# Mutating a minibinder against a HyaD/HybD endopeptidase

The starting design is an 85-residue minibinder that lays two helices against a largely helical face of its target, a bacterial HyaD/HybD family hydrogenase maturation endopeptidase. All structures and binding outcomes here are computed predictions, not measurements.

Target: MKPVDRQRKVLVLGVGNILLRDEGVGVRVIEALSEGYEFSDGVELLDGGTLGLRLLDPICEAQYVIVVDAVQNGRPPGTVYRLNVEELNRRVAFKNSIHQLDLLETLAYAEILGKRPAVVVVGVEPGDISSWGTELTGAVASKVPELIRCVLDEIEKAGGRWKRRE

Starting binder: PTEAEQNAMDEPLEDRLKVQLKAKFAQFLRLEARLSASRPGSRRARAIEAQIAALIAKAKPVAEVLLEILVRRRGFREREARRRQ

On binder helix 1, E14 forms a salt bridge with target R54, and K22 pairs with target D102 and E105. Binder K18, L21 and F25 rest against target L53, Y109 and E105, respectively. Helix 2 covers target I112 and L113, seats L67 by target L56 and C60, and pairs R74 with target D57 and E61.

Each step mutates the reference, the best design so far.

## Step 1: K60M/L70R

The predicted outcome of K60M/L70R is a large loss of binding. In the reference, K60 lies against target I112 and L70 against target R54. The variant cannot be placed reliably, so repulsion between the new arginine and R54 is only a possible cause.

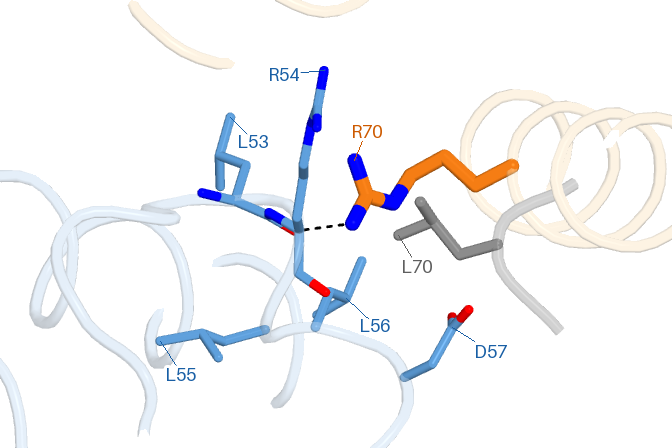
L70R with target L53 to D57; close-ups show old side chains in gray, new ones in orange and target residues in blue. Throughout, dashed lines are the polar contacts of just the one model drawn; only those that persist from model to model count as bonds in the text.

## Step 2: L70K/R73Y

With L70K/R73Y, the target is expected to be held far more weakly. K70 hydrogen-bonds to the backbone of target R54 but brings like charges together, while Y73 finds no lasting contact. Binder E14 also loses its salt bridge to R54, which may add to the cost.

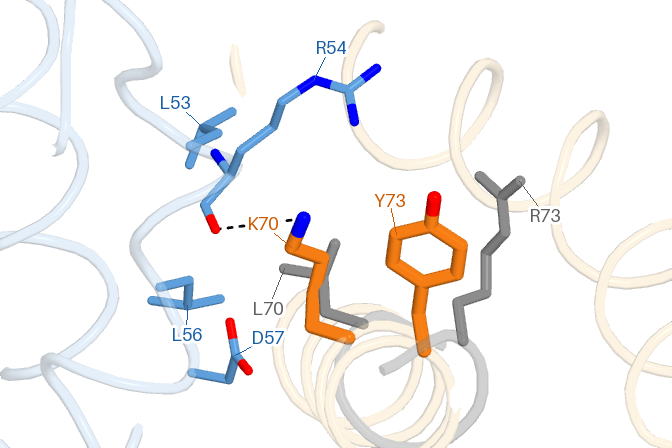
L70K/R73Y with target R54 and D57.

## Step 3: L21F/K22L/A59I

Predicted affinity for L21F/K22L/A59I falls steeply. No dependable pose emerges. Leucine cannot reproduce the salt bridges from K22 to target D102 and E105, a plausible cost, though added bulk beside target Y109 and I112 could also matter.

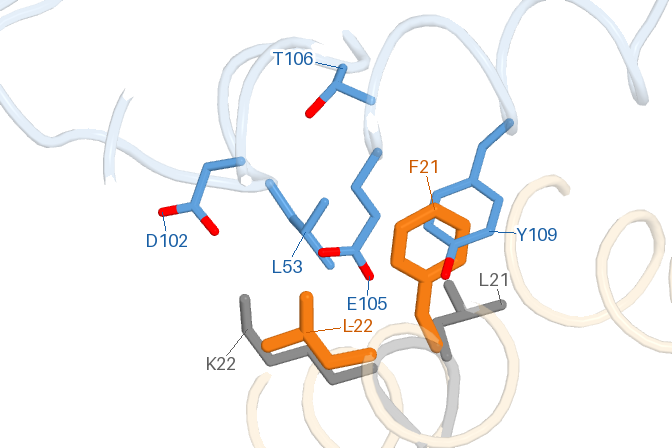
L21F/K22L overlaid on the reference pose, with target D102, E105 and Y109.

## Step 4: E14R/F25S

Once E14R/F25S is in the sequence, computed affinity is much lower. R14 gives up the salt bridge to target R54, and the small S25 meets target Y109 where phenylalanine covered E105. Binder F28 and L29 now reach target A108, apparently too little compensation as K22 also loses target D102.

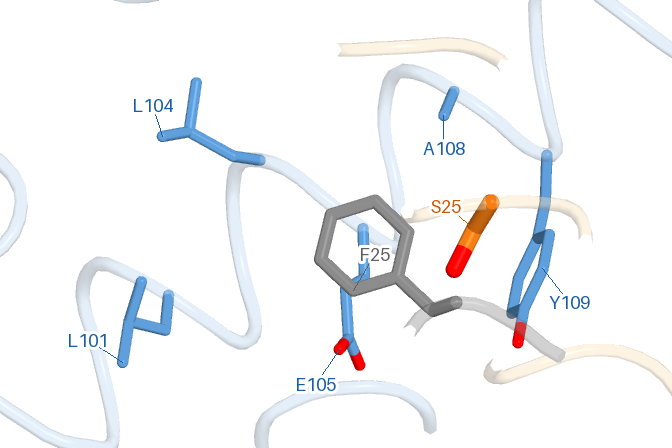
F25S with target E105, A108 and Y109.

## Step 5: L21G/A63K

For L21G/A63K, the prediction is greatly reduced binding. Glycine removes the side chain resting on target Y109 and tends to loosen helices, while lysine puts a long, charged group where alanine met target L113. Either could hurt, but the variant's placement is uncertain.

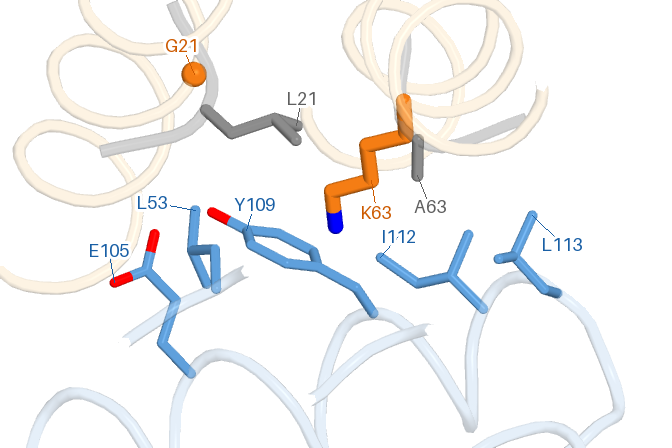
L21G/A63K overlaid on the reference pose, with target Y109 and L113.

## Step 6: A59Y/E64V

The modelled result of A59Y/E64V is a large loss of binding. In the reference, A59 only grazes target I112 and E64 leans on target L113. Tyrosine may crowd this patch, and valine suits helices poorly, but there is no reliable pose to check.

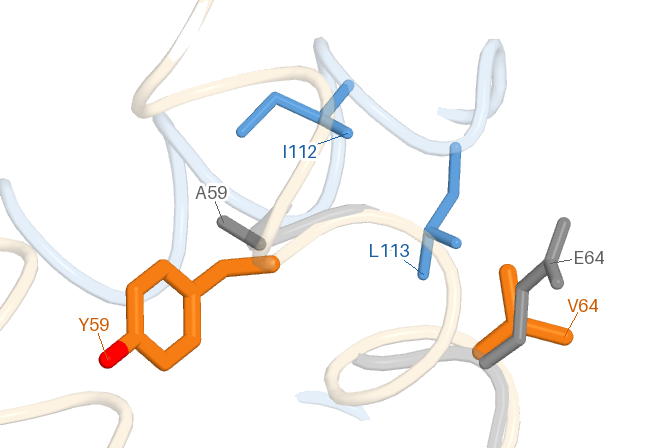
A59Y/E64V overlaid on the reference pose, with target I112 and L113.

## Step 7: K18R/F25R/K60A

K18R/F25R/K60A is predicted to hold the target far more weakly. Position 18 stays positive near target R54, position 25 loses the ring lying on target E105, and position 60 loses the long chain reaching target I112. The complex is too uncertain to show which matters.

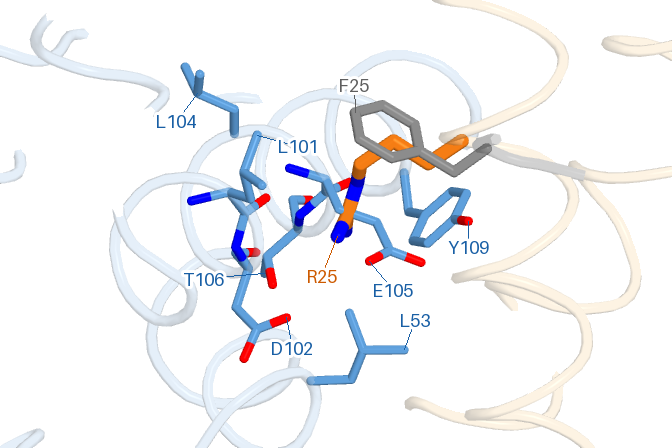
F25R overlaid on the reference pose, with target E105 and Y109.

## Step 8: E14H/A59R/L67M

Computed affinity for E14H/A59R/L67M drops sharply. The mutations remove the acidic partner of target R54, add charge near target I112 and replace the leucine nestled among target L56, C60 and L113. Without a trustworthy pose, the cause stays open.

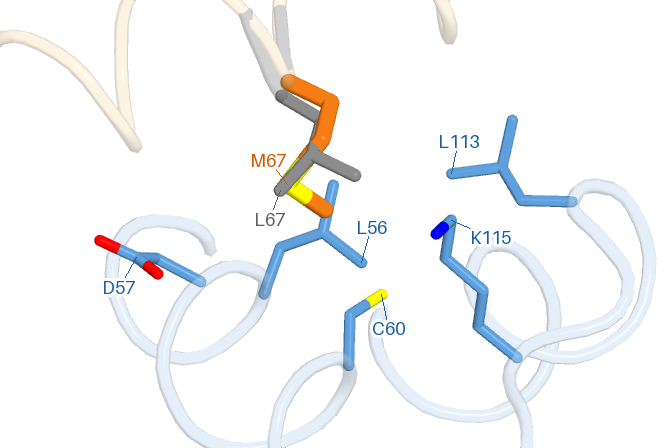
L67M overlaid on the reference pose, with target L56, C60 and L113.

## Step 9: F25Y/A63G

With F25Y/A63G in place, expected affinity is much lower. Y25 keeps target E105 and adds A108 and Y109, whereas G63 only brushes target L113, where alanine fitted closely. Losing that methyl group and its helix stabilization may outweigh the tyrosine's contacts.

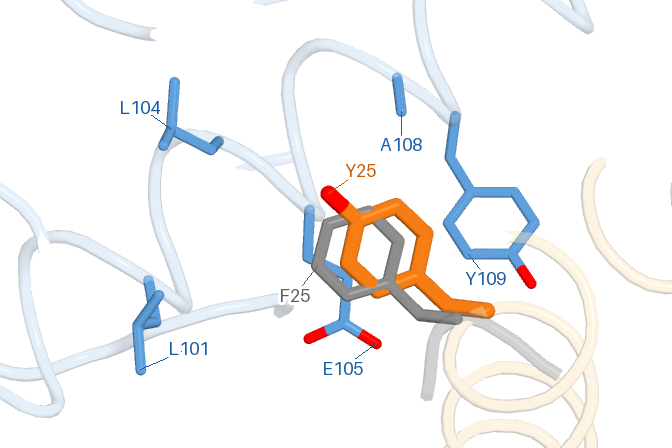
F25Y with target E105, A108 and Y109.

## Step 10: L66I/R74M

The prediction for L66I/R74M is much weaker binding. L66 hardly reaches target L56 in the reference, but R74 pairs with target D57 and E61, which neutral methionine cannot do. That lost attraction is a tentative explanation, since the variant has no convincing placement.

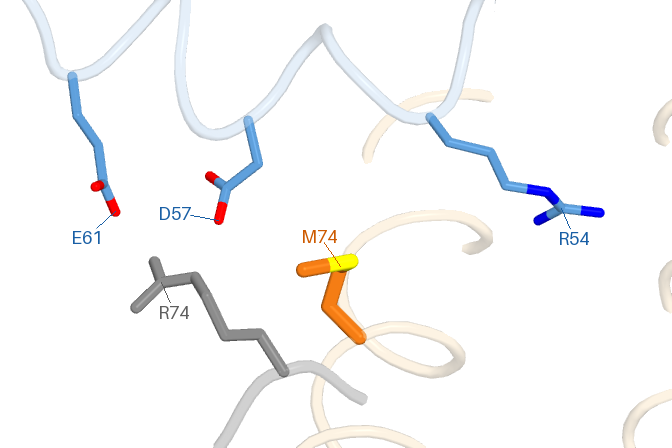
R74M with target R54, D57 and E61.

## Step 11: F25L/R74N

The computed outcome of F25L/R74N is a loss of binding. N74 exchanges the salt bridges for a hydrogen bond to the backbone of target R54, and L25 meets target E105, A108 and Y109. The binder shifts, breaking E14's salt bridge and L21's backbone hydrogen bond to target Y109, so the cost may be spread across the interface.

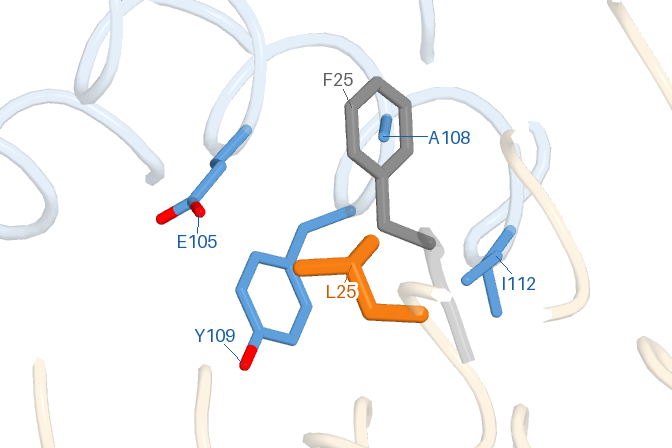
F25L with target E105, A108 and Y109, the old binder overlaid on the new pose.

## Step 12: L66A/R73W

Should L66A/R73W be adopted, the predicted hold on the target is far weaker. W73 lies against target R54 in place of a like charge, which looks favorable, while A66 only skims target L53. The contacts do not readily explain the loss. The starting design remains the reference.

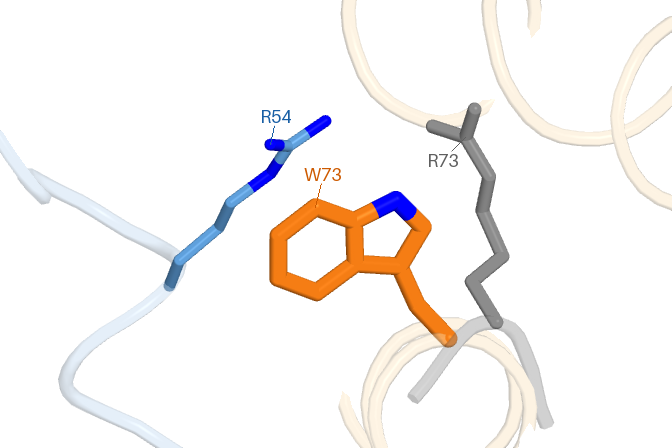
R73W with target R54.

## Step 13: E14R/K18Y/R43P

Predicted affinity for E14R/K18Y/R43P goes up. Y18 covers target L53 and R54 without lysine's positive charge, and binder R73 and R77 no longer sit close to R54. Neither R14 nor P43 makes a lasting contact. Less repulsion may outweigh the lost E14 salt bridge, though no mutation is tested alone. This variant becomes the reference.

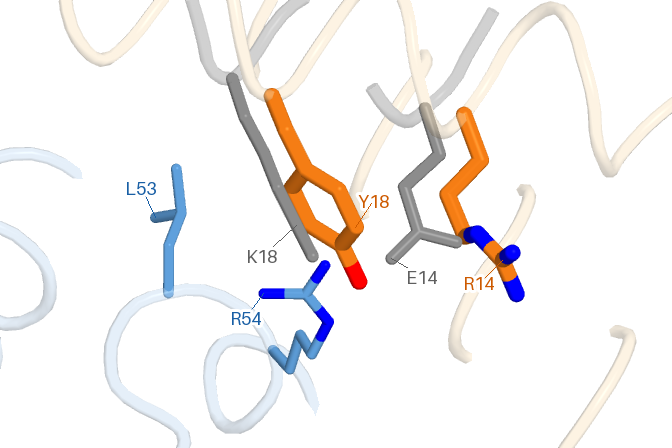
E14R/K18Y with target L53 and R54.

## Step 14: L21F/L70V

Once L21F/L70V is introduced, modelled affinity is much lower. Reference L21 fits against target L53 and Y109, and L70 against target L56 and D57. Both variants containing L21F lack a reliable pose, suggesting that the ring fits badly, although the shorter valine could also contribute.

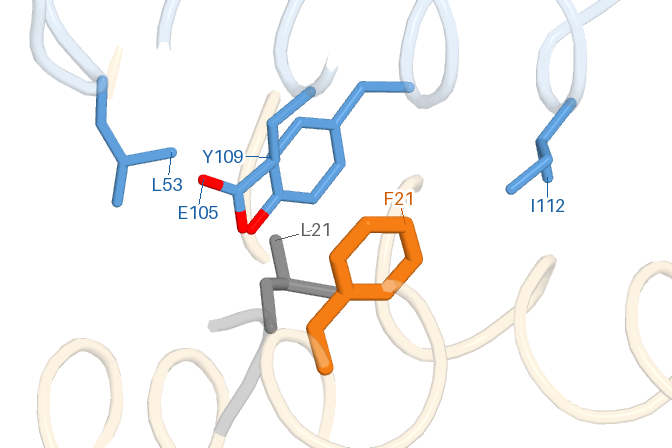
L21F with target L53 and Y109.

## Step 15: K24Y/L66F

For K24Y/L66F, the prediction is enhanced binding. F66 spans target L53 and L56, where leucine reached only L56, while Y24 just grazes target Y109, as lysine did. Fuller coverage of the hydrophobic patch is a plausible reason, though Y24 may contribute. Both mutations join the reference.

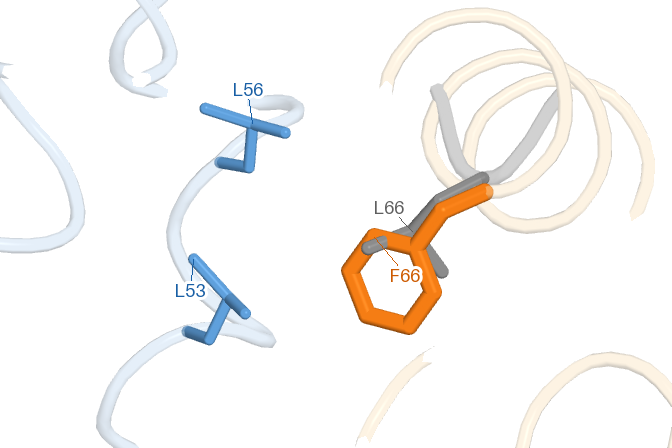
L66F with target L53 and L56.

## Step 16: A59I/V71Y

The expected outcome of A59I/V71Y is a loss of binding. Both positions previously made only glancing contact; now I59 presses on target Y109 and I112, and Y71 on target D57 and E61. The extra contact does not explain the loss, though shielding those acids from water might.

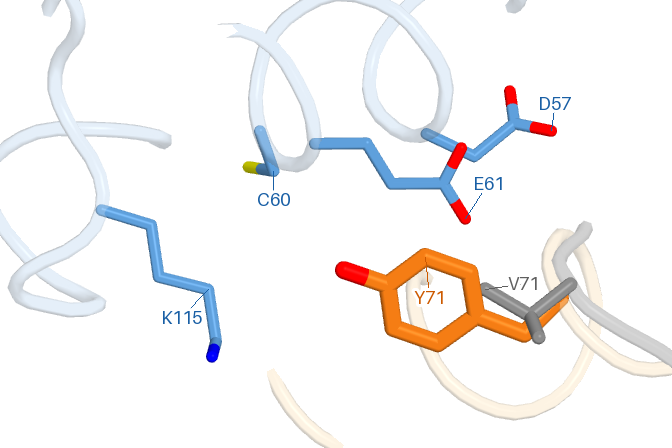
V71Y with target D57 and E61.

## Step 17: R14E/F76Y

With R14E/F76Y, the target is predicted to be held more tightly. In the current reference, R14 sits near the like charge of target R54, and glutamate restores the original salt bridge. This seems the likelier cause, since neither residue at position 76 steadily touches the target. Both mutations are carried forward.

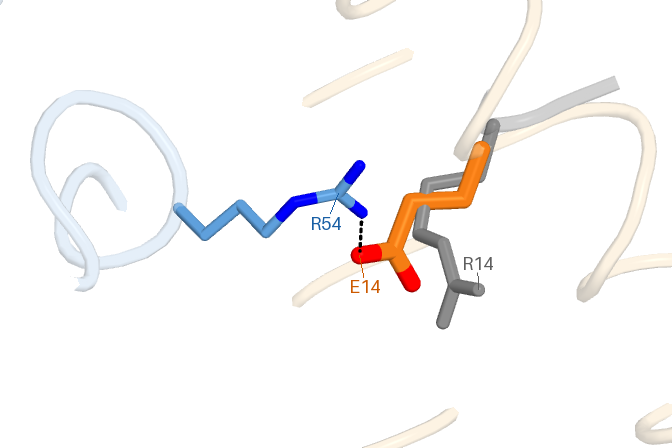
R14E with target R54.

## Step 18: D15P/E64Y

Predicted affinity for D15P/E64Y goes down. Reference D15 also forms a salt bridge with target R54; proline removes it and may disturb the helix. Y64 keeps the contact with target L113, so the lost bridge is the more apparent cost.

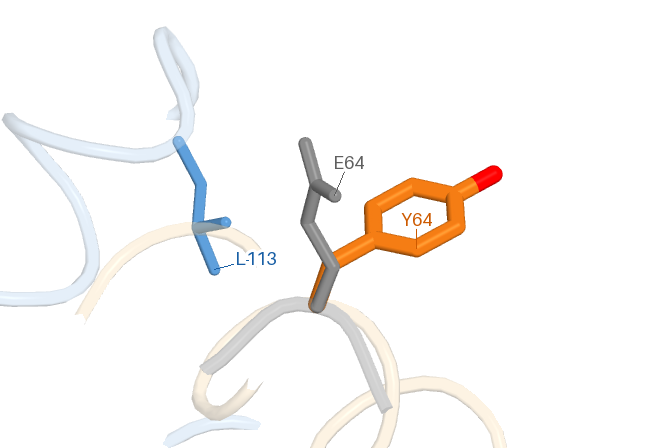
E64Y with target L113.

## The final design and the target's preferences

The best design comes from step 17 and is predicted to bind far better than the start. It carries K18Y/K24Y/R43P/L66F/F76Y.

Final binder: PTEAEQNAMDEPLEDRLYVQLKAYFAQFLRLEARLSASRPGSPRARAIEAQIAALIAKAKPVAEVFLEILVRRRGYREREARRRQ

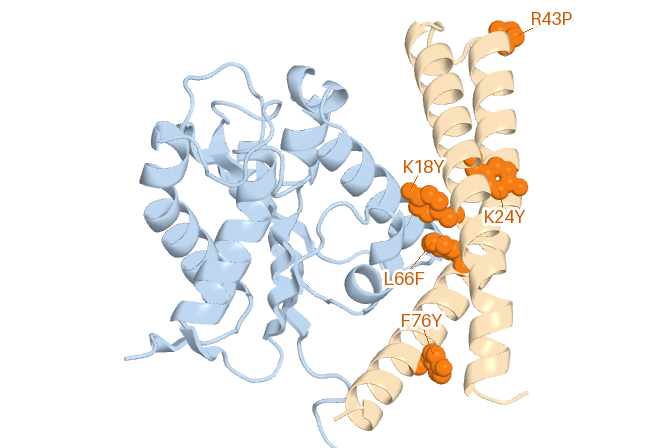
The final complex, with the target pale blue, the binder pale orange and side chains that differ from the start as orange spheres.

Around target L53, R54 and L56, the predictions favor acids at binder positions 14 and 15 and aromatic rings at 18 and 66. Binder leucines 21, 67 and 70 supply hydrophobic packing, F25 covers target E105 and A108, and small A63 fits against target Y109 and L113. The target's acids appear best served by basic partners: K22 for D102 and E105, and R74 beside D57.

The predictions disfavor positive charge near target R54, glycine at binder positions 21 and 63, proline at 15, phenylalanine at 21 and larger residues at 59. Because every step combines mutations, these preferences remain inferences.